# Substitutions in an antibody Fv modelled against a LigA domain protein

The target is the extradiol ring-cleavage dioxygenase LigAB LigA subunit domain-containing protein from Nitrososphaerota.

Target sequence: MPLMYGYPEPKFYRLHKFALQLHKSRELREKFKEDPESVMNQFNLSDEEKELVKSQDPIKMFHAGISPYAIFYIVWEGYGLITRPVQEQMLYNRLKEKR

Starting Fv, numbered sequentially along each chain: VH: EVQLVESGGGLVQPGKSLKLSCEASGFKLRRYVIHWVRQAPGRGLESVAYILIGFDIAKYADAVKGRFTVSRDNAKNLLFLQMNILKSEDTAMYYCARFQGYFDYWGQGTMVTVSS VL: DIQMTQSPSSLPASLGDRVTINCQASQDIGYSLNWYQQKPGKAPKLLIYYADNLADGVPSRFSGSGSGRDSSFTISSLESEDIGSYYCQQYDFFRVTFGPGTKLEIK

Predicted starting complex, target first:
């Protein structure tokens, strides 16, 4: 379920805070690249939230209900993964694609 | 300068094991998705395994699942492919290749020949 | 799993010819398709990424086009150094599939 127009589900609140902090802090992004498990633990991510982040799969995250901006912050800025041009990766219809 | 260098190939009998290495320089392996791509003589390219960023989470092609294992030594910047229960159809040049939506860097390859 | 085909499998051509190689996917892949050249005894070399973007250092005579299930690769005027095999390659995030290849030969 996409949440483009609303707040994330409560169970994903920490994941969205984590994503925002990755966006705001270059130091956190570098630490995440070096030791991603430690950073996820620092934010007390649940096992479900960790599994989504560890999947490195933006479509899986989207269908789980993660905000497209949080997905961008984790996948592109956090991991540095560019599997498509950024403008297409962030297109809403591309995130909706079933795998 | 970004480089990938494979080693460990050779001649091996069916049913035996072989461990390939890929040494990366100019970048940290843990920060990229890396594939093992093979090419049988006179044949096309096939990705047999890849490893995700930052974690020891690897994925495998059906043909090698349960027989091949990828591992990484982040301190030494080495990637490994442990190949068990080798079959003649595993005979191929094996490349490690860096993936970013396309394969931007490849090693020179290491040849694995499985014959009785 | 996605299947990729290429046509033709072998392509004899004369210097100066316009050469076109086609690639077809079993399902819609959008623009997530790359083209590689492989010379005998060498690793593949990226030519075109994301359907139609020319990789750095690749001559402008090479081009790509297409989307969805059908893509093509064109050499506008064949040169002798273009001998080799050509592969399309789709990707779905980290999972990749190569086409079977097209062997380009100068006749």
């Amino acid at each position: 379920m996409p949440l483009m127009y609303g707040y994330p589900e409560p169970k994903f609140y920490r994941l969205h805070k984590f994503a925002l902090q990755l966006h705001k802090s270059r130091e956190l992004r570098e630490k995440f690249k070096e030791d991603p498990e430690s950073v996820m633990n620092q934010f007390n991510l649940s096992d479900e939230e960790k599994e989504l982040v560890k999947s490195q799969d933006p479509i899986k995250m989207f269908h789980a209900g993660i905000s497209p901006y949080a997905i961008f912050y984790i996948v592109w800025e956090g991991y540095g993964l560019i599997t498509r041009p950024v403008q297409e990766q962030m297109l809403y219809n591309r995130l909706k694609e079933k795998r | 300068e970004v480089q990938l260098v494979e080693s460990g190939g050779g001649l091996v009998q069916p049913g035996k094991s072989l461990k390939l290495s890929c040494e990366a320089s100019g970048f940290k392996l843990r920060r990229y998705v890396i594939h093992w791509v093979r090419q049988a003589p006179g044949r096309g390219l096939e990705s047999v395994a890849y490893i995700l960023i930052g974690f020891d989470i690897a994925k495998y092609a059906d043909a090698v699942k349960g027989r091949f294992t990828v591992s990484r030594d982040n301190a030494k910047n080495l990637l490994f492919l442990q190949m068990n229960i080798l079959k003649s159809e595993d005979t191929a040049m094996y490349y490690c290749a860096r993936f970013q939506g396309y394969f931007d860097y490849w090693g020179q390859g290491t040849m694995v020949t499985v014959s009785s | 799993d996605i299947q990729m085909t290429q046509s033709p499998s072998s392509l004899p051509a004369s210097l100066g010819d316009r050469v076109t190689i086609n690639c077809q996917a079993s399902q819609d892949i959008g623009y997530s398709l790359n083209w590689y050249q492989q010379k005998p005894g060498k690793a593949p070399k990226l030519l075109i990424y994301y359907a139609d973007n020319l990789a750095d250092g690749v001559p402008s005579r090479f081009s790509g086009s297409g989307s969805g299930r059908d893509s093509s690769f064109t050499i506008s005027s064949l040169e002798s150094e273009d001998i080799g095999s050509y592969y399309c390659q789709q990707y779905d995030f980290f999972r990749v599939t190569f086409g079977p290849g097209t062997k380009l030969e100068i006749k």

All structures and binding outcomes described here are computed, not measured.

1. Heavy-chain G54->S + I57->P is predicted to bind far more loosely than the starting design, which remains the current lead. In that design's CDR-H2, G54 grazes target P36 and I57 rests against target K54. The variant has no reliable pose, so distortion of the loop by proline or by losing glycine is only a possibility.

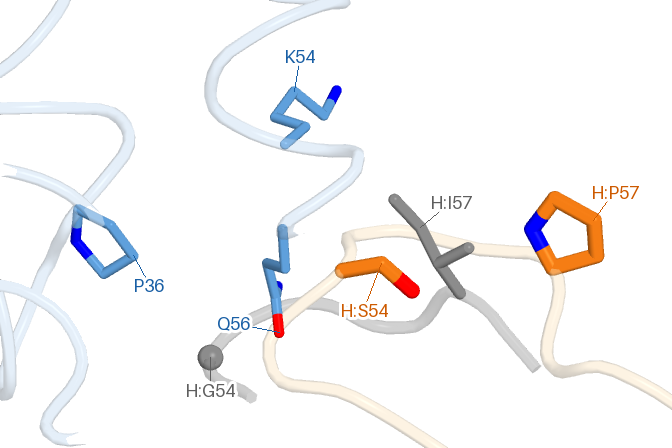
Heavy-chain G54->S + I57->P, overlaid on the earlier pose, with old side chains gray, new ones orange and target P36, K54 and Q56 blue. Only one of the repeated predictions is pictured each time, with dashes for its possible hydrogen bonds; the discussion ignores those that don't recur across predictions.

2. If heavy-chain L52->V + light-chain S32->P + Y50->R is introduced, the predicted verdict is severe impairment. In the current lead, heavy-chain L52 meets target Q56, light-chain S32 brushes target R94, and light-chain Y50 lies against target P85 and E88. No dependable pose emerges to show which change matters.

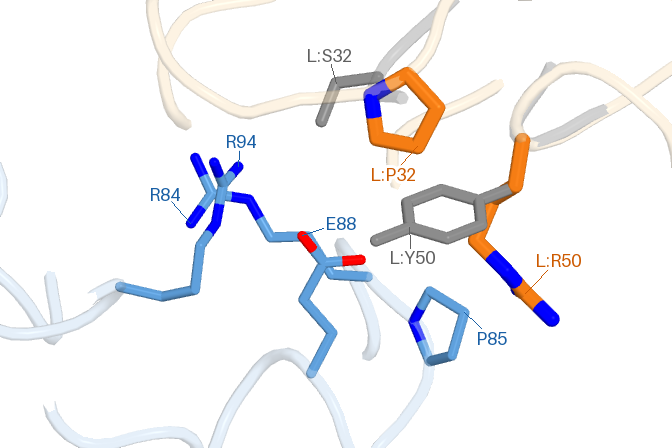
Light-chain Y50->R + S32->P, overlaid on the earlier pose, with target R84, P85, E88 and R94.

3. For heavy-chain I53->L + F55->I + light-chain Y31->E, predicted binding moves sharply downward. Heavy-chain L53 preserves the backbone hydrogen bond to target Q56, but I55 no longer reaches target M40. The pose shifts, and heavy-chain K28 loses its salt bridge to target E34. Light-chain position 31 has no steady contact either way. The broad phenylalanine ring may fill its site better, though its effect is not isolated.

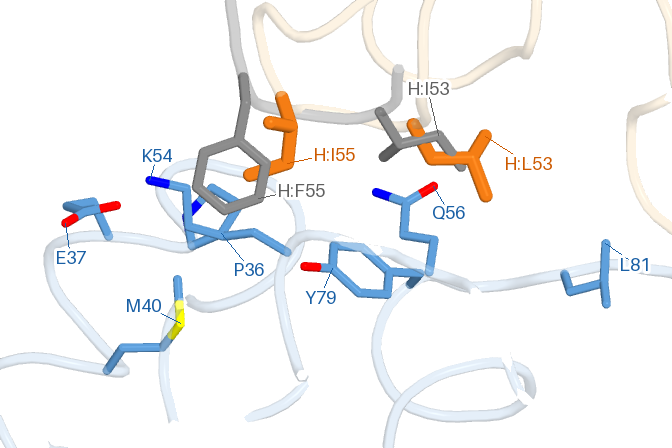
Heavy-chain F55->I + I53->L with target P36, M40, K54, Q56 and Y79.

4. In brief, heavy-chain I53->N + F55->L + G101->A is predicted to be much worse. Heavy-chain I53 and F55 originally both lean on target Y79, while G101 has no stable partner. A polar amide and a smaller side chain might erode this hydrophobic patch, but the variant cannot be placed with confidence.

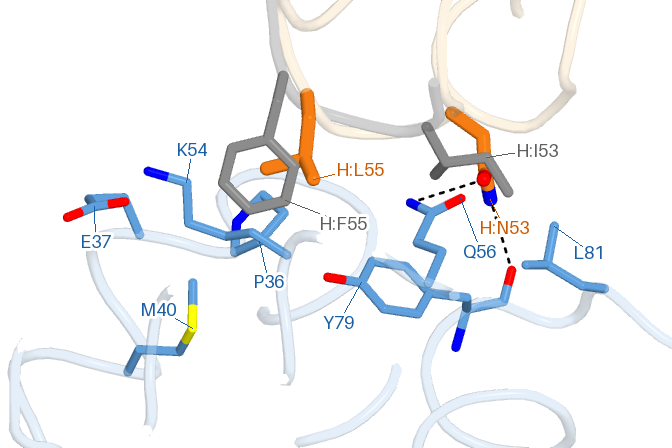
Heavy-chain F55->L + I53->N with target P36, M40, Q56 and Y79.

5. The heavy-chain R30->Q + L52->F + F55->M variant, built from the current lead, is predicted to be by far the weaker binder. Glutamine lacks the charge that pairs R30 with target E34, while the other substitutions add bulk beside target Q56 and remove the ring beside target Y79. Without a trustworthy pose, these remain candidate causes.

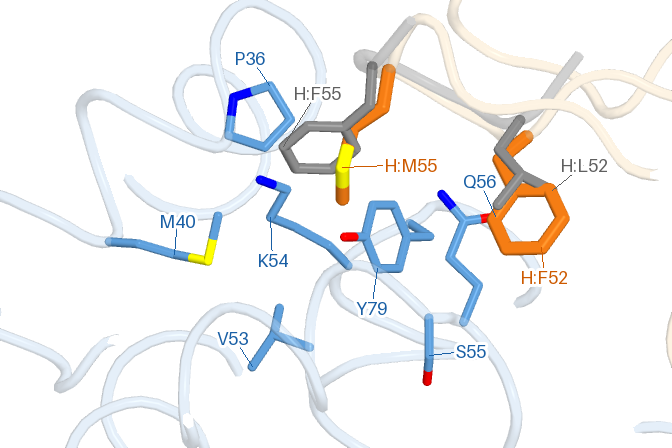
Heavy-chain F55->M + L52->F with target P36, K54, Q56 and Y79.

6. Heavy-chain L52->H + light-chain G30->Q is expected to bind much more loosely than the current lead. A polar ring replaces the leucine against target Q56, and a light-chain glycine with no steady target contact gains a side chain. The modelled placement is too uncertain to explain the loss.

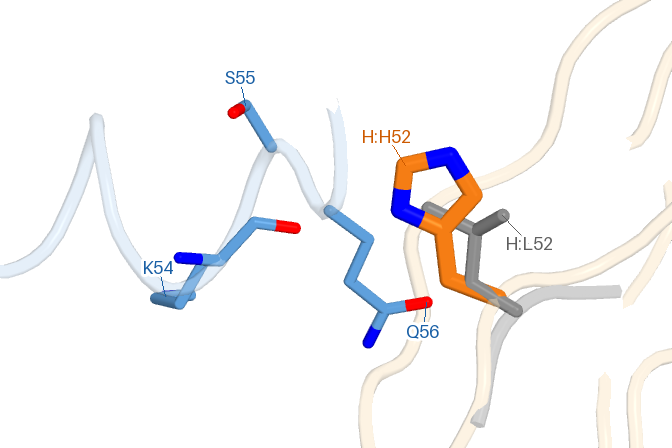
Heavy-chain L52->H with target K54, S55 and Q56.

7. If heavy-chain F99->D + Q100->K + light-chain Y31->T is introduced, the predicted verdict is improvement, and the variant becomes the current lead. None of these positions engages the target steadily before or after, and light-chain Y50 loses its contact with target P85. The contacts do not explain the gain; an indirect effect on loop shape is conceivable.

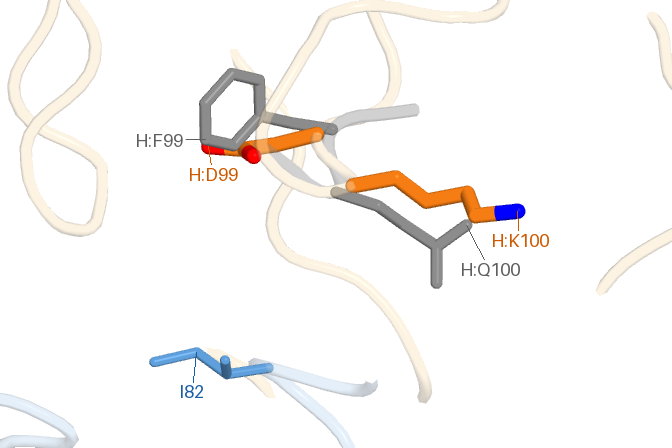
Heavy-chain Q100->K + F99->D with target I82.

8. For heavy-chain V33->H + G54->N, predicted binding moves upward, and both substitutions join the current lead. Where V33 only skims target Q56, H33 hydrogen-bonds to it and lies against target L81. Heavy-chain N54 hydrogen-bonds to the backbone of target K33 and settles against target P36, which glycine scarcely reaches. Both larger, polar side chains seem to span gaps, and either could be responsible. Elsewhere, heavy-chain R30 gains a hydrogen bond to the backbone of target K33, and light-chain D28 a backbone hydrogen bond to target K98. The gain comes although heavy-chain K28 and R31 lose salt bridges to target E34 and E30, respectively, and heavy-chain F55 leaves target M40.

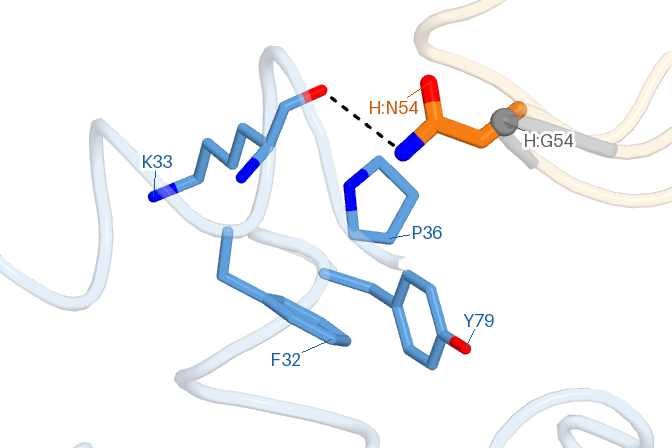
Heavy-chain G54->N with target F32, K33, P36 and Y79.

9. In a word, the prediction for heavy-chain R30->K + H33->P is worse. K30 keeps the salt bridge to target E34, with its backbone partner moving from target K33 to E34. Proline, however, gives up the histidine's contacts with target Q56 and L81, and light-chain D28 and D92 release target K98. These losses plausibly underlie the decline.

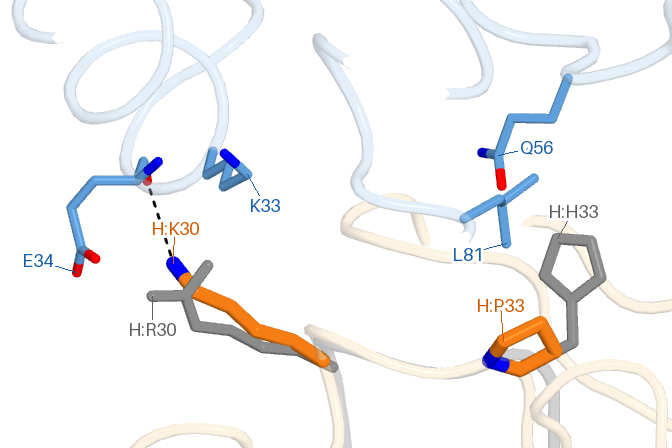
Heavy-chain R30->K + H33->P with target K33, E34, Q56 and L81.

10. The heavy-chain R30->K + H33->P + light-chain T31->D variant is modelled as a much weaker binder than the current lead. Light-chain D31 forms a salt bridge with target R84, which threonine only grazes. Heavy-chain P33 touches target L81 without bonding to target Q56, and heavy-chain K30 bonds to the backbone of target E34 but lacks the salt bridge. The new charge pair apparently cannot compensate.

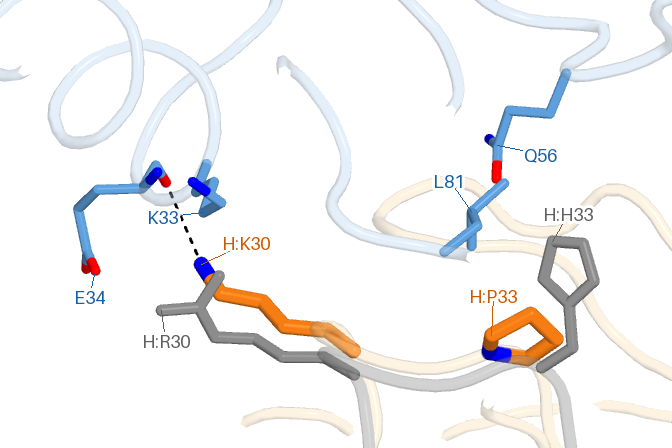
Heavy-chain R30->K + H33->P beside target K33, E34, Q56 and L81.

11. Heavy-chain R30->K + light-chain T31->D is predicted to bind about as well as the current lead, which is retained. Heavy-chain K30 barely reaches target E34, while light-chain D31 again pairs with target R84, so loss and gain may offset each other. This variant differs from step 10 only in keeping heavy-chain H33, which ties the large gap between them to H33->P.

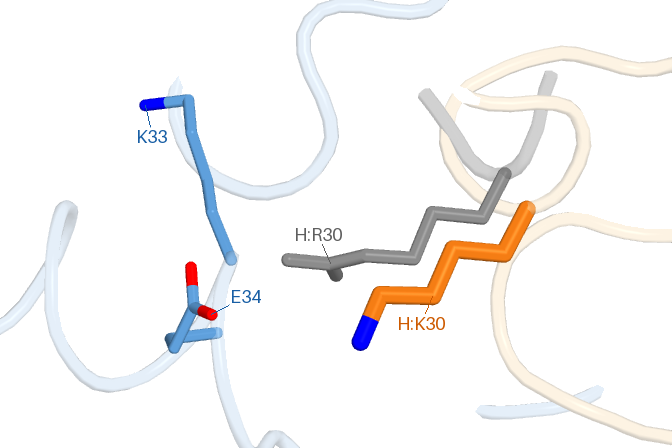
Heavy-chain R30->K with target K33 and E34.

12. If heavy-chain G101->P + light-chain I29->T + Y50->N is introduced, the expected result is severe impairment. Light-chain N50 touches target P85 in place of the tyrosine's contacts with target T83 and R84, and light-chain T29 loses a faint contact with target R94. Heavy-chain P101 newly meets target R84, but a stiffer CDR-H3 or the missing aromatic surface may outweigh this.

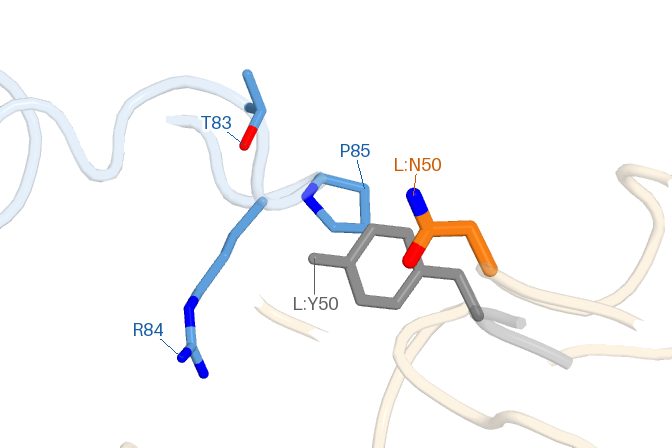
Light-chain Y50->N with target T83, R84 and P85.

13. For heavy-chain R30->N + K100->L + light-chain F93->V, computed binding falls steeply. Light-chain F93 ordinarily nestles among target P58, I59, W76, L91, R94, L95 and K98, a largely hydrophobic pocket that valine would probably underfill. Heavy-chain R30 also loses the charge facing target E34, whereas K100 is only marginally in contact with target T83. No credible pose results, and the causes cannot be separated.

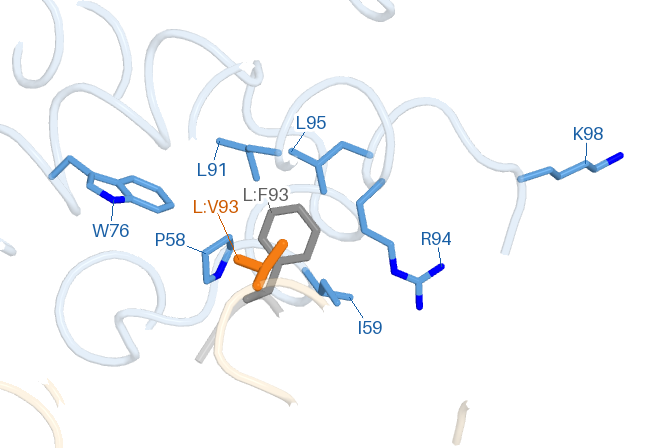
Light-chain F93->V with target P58, I59, W76, L91, R94, L95 and K98.

14. Put simply, heavy-chain H33->P + light-chain T31->D is predicted to be worse. Light-chain D31 pairs with target R84 and heavy-chain P33 touches target L81, but the hydrogen bond to target Q56 disappears, as in every P33 variant. The decline is milder than in step 10, suggesting that heavy-chain R30 matters more once the histidine is gone.

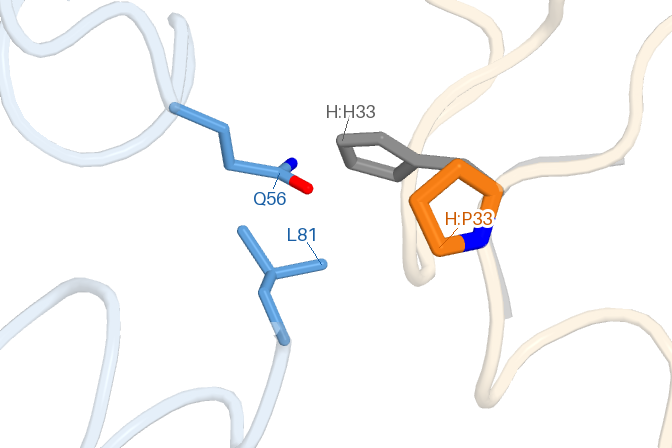
Heavy-chain H33->P with target Q56 and L81.

15. The heavy-chain L52->T + F55->E variant, built from the current lead, is predicted to be much the weaker binder. T52 keeps target Q56 but loses target S55. E55 still meets target P36, K54 and Y79, and even hydrogen-bonds to the tyrosine. Placing a carboxylate on this mostly nonpolar surface may cost more in lost hydration than the bond returns.

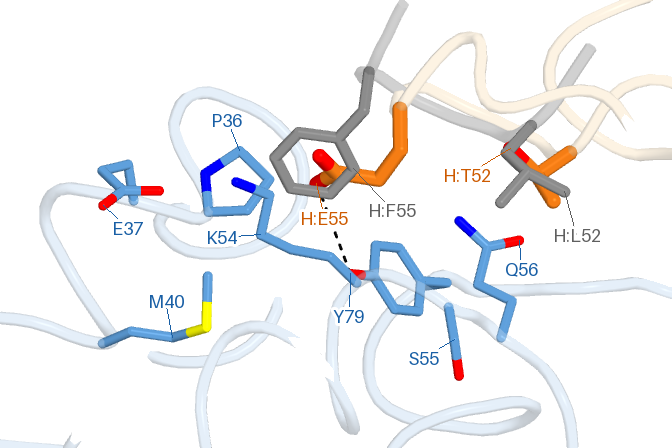
Heavy-chain F55->E + L52->T with target P36, K54, S55, Q56 and Y79.

16. Heavy-chain N54->Q + light-chain I29->D + R95->A is expected to bind far more loosely than the current lead. The longer heavy-chain Q54 stays against target P36 but misses the backbone of target K33. In the light chain, A95 loses target I59 and D28 loses target K98, although D29 gains a salt bridge to target R94. The added polar contact seems insufficient, perhaps because I29 normally supports its own loop.

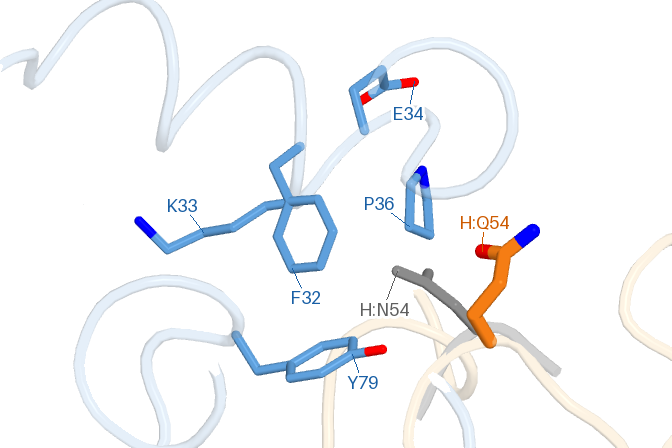
Heavy-chain N54->Q with target F32, K33, E34, P36 and Y79.

17. If heavy-chain F55->M + G101->D is introduced, the computed verdict is severe impairment. M55 retains target P36 and K54 but loses target Y79, while heavy-chain D101 gains a hydrogen bond to target T83. Lost aromatic packing, lost glycine flexibility or both could account for the result.

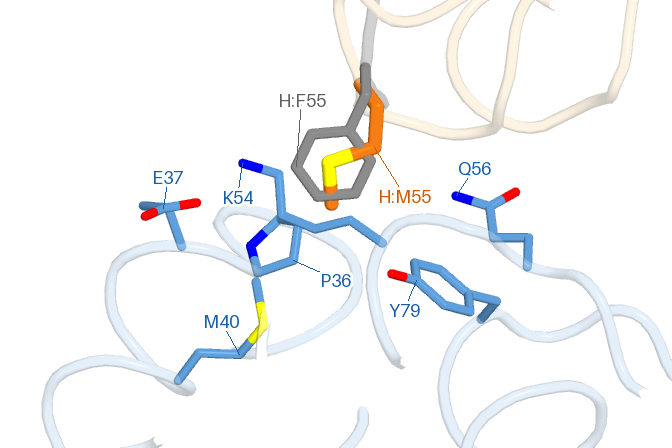
Heavy-chain F55->M with target P36, M40, K54 and Y79.

The best design overall is that of step 8, carrying heavy-chain V33->H + G54->N + F99->D + Q100->K + light-chain Y31->T. It is predicted to bind far better than the starting design, with moderate confidence in the modelled interface.

Final sequence: VH: EVQLVESGGGLVQPGKSLKLSCEASGFKLRRYHIHWVRQAPGRGLESVAYILINFDIAKYADAVKGRFTVSRDNAKNLLFLQMNILKSEDTAMYYCARDKGYFDYWGQGTMVTVSS VL: DIQMTQSPSSLPASLGDRVTINCQASQDIGTSLNWYQQKPGKAPKLLIYYADNLADGVPSRFSGSGSGRDSSFTISSLESEDIGSYYCQQYDFFRVTFGPGTKLEIK

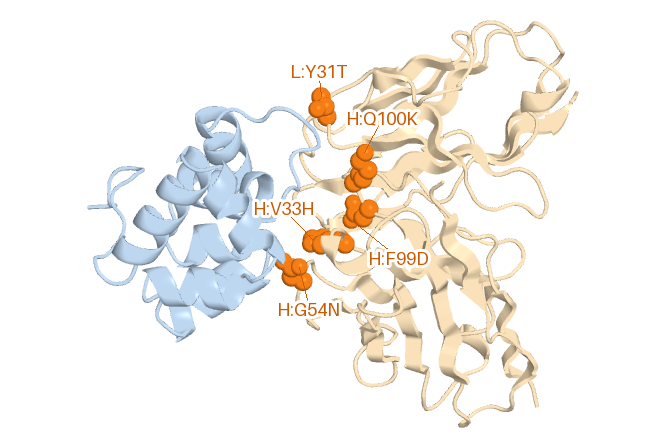
The final complex, with the target pale blue, the binder pale orange and side chains that differ from the start as orange spheres.

Against this target, the predictions favor aromatic packing bordered by well-placed polar groups. Heavy-chain F55 covers target P36, K54 and Y79, supported by the aliphatic heavy-chain L52, I53 and I57. Light-chain F93 and F94 occupy the surface around target P58 and W76, and light-chain Y50 lies on target T83 and R84. The favored hydrogen-bonding side chains are histidine at heavy-chain 33, for target Q56, and asparagine at heavy-chain 54, for the backbone of target K33. Complementary charges complete the interface: heavy-chain R30 and R31 face target E34, heavy-chain K59 faces target D57, and light-chain D92 faces target R94 and K98.

The predictions most directly disfavor proline at heavy-chain 33. Every variant replacing heavy-chain L52, F55 or G101, or light-chain Y50 or F93, also fares much worse, though always alongside other substitutions. An extra salt bridge or hydrogen bond does not rescue predicted binding in these variants, so the better prospect is to add polar contacts while leaving the hydrophobic side chains in place.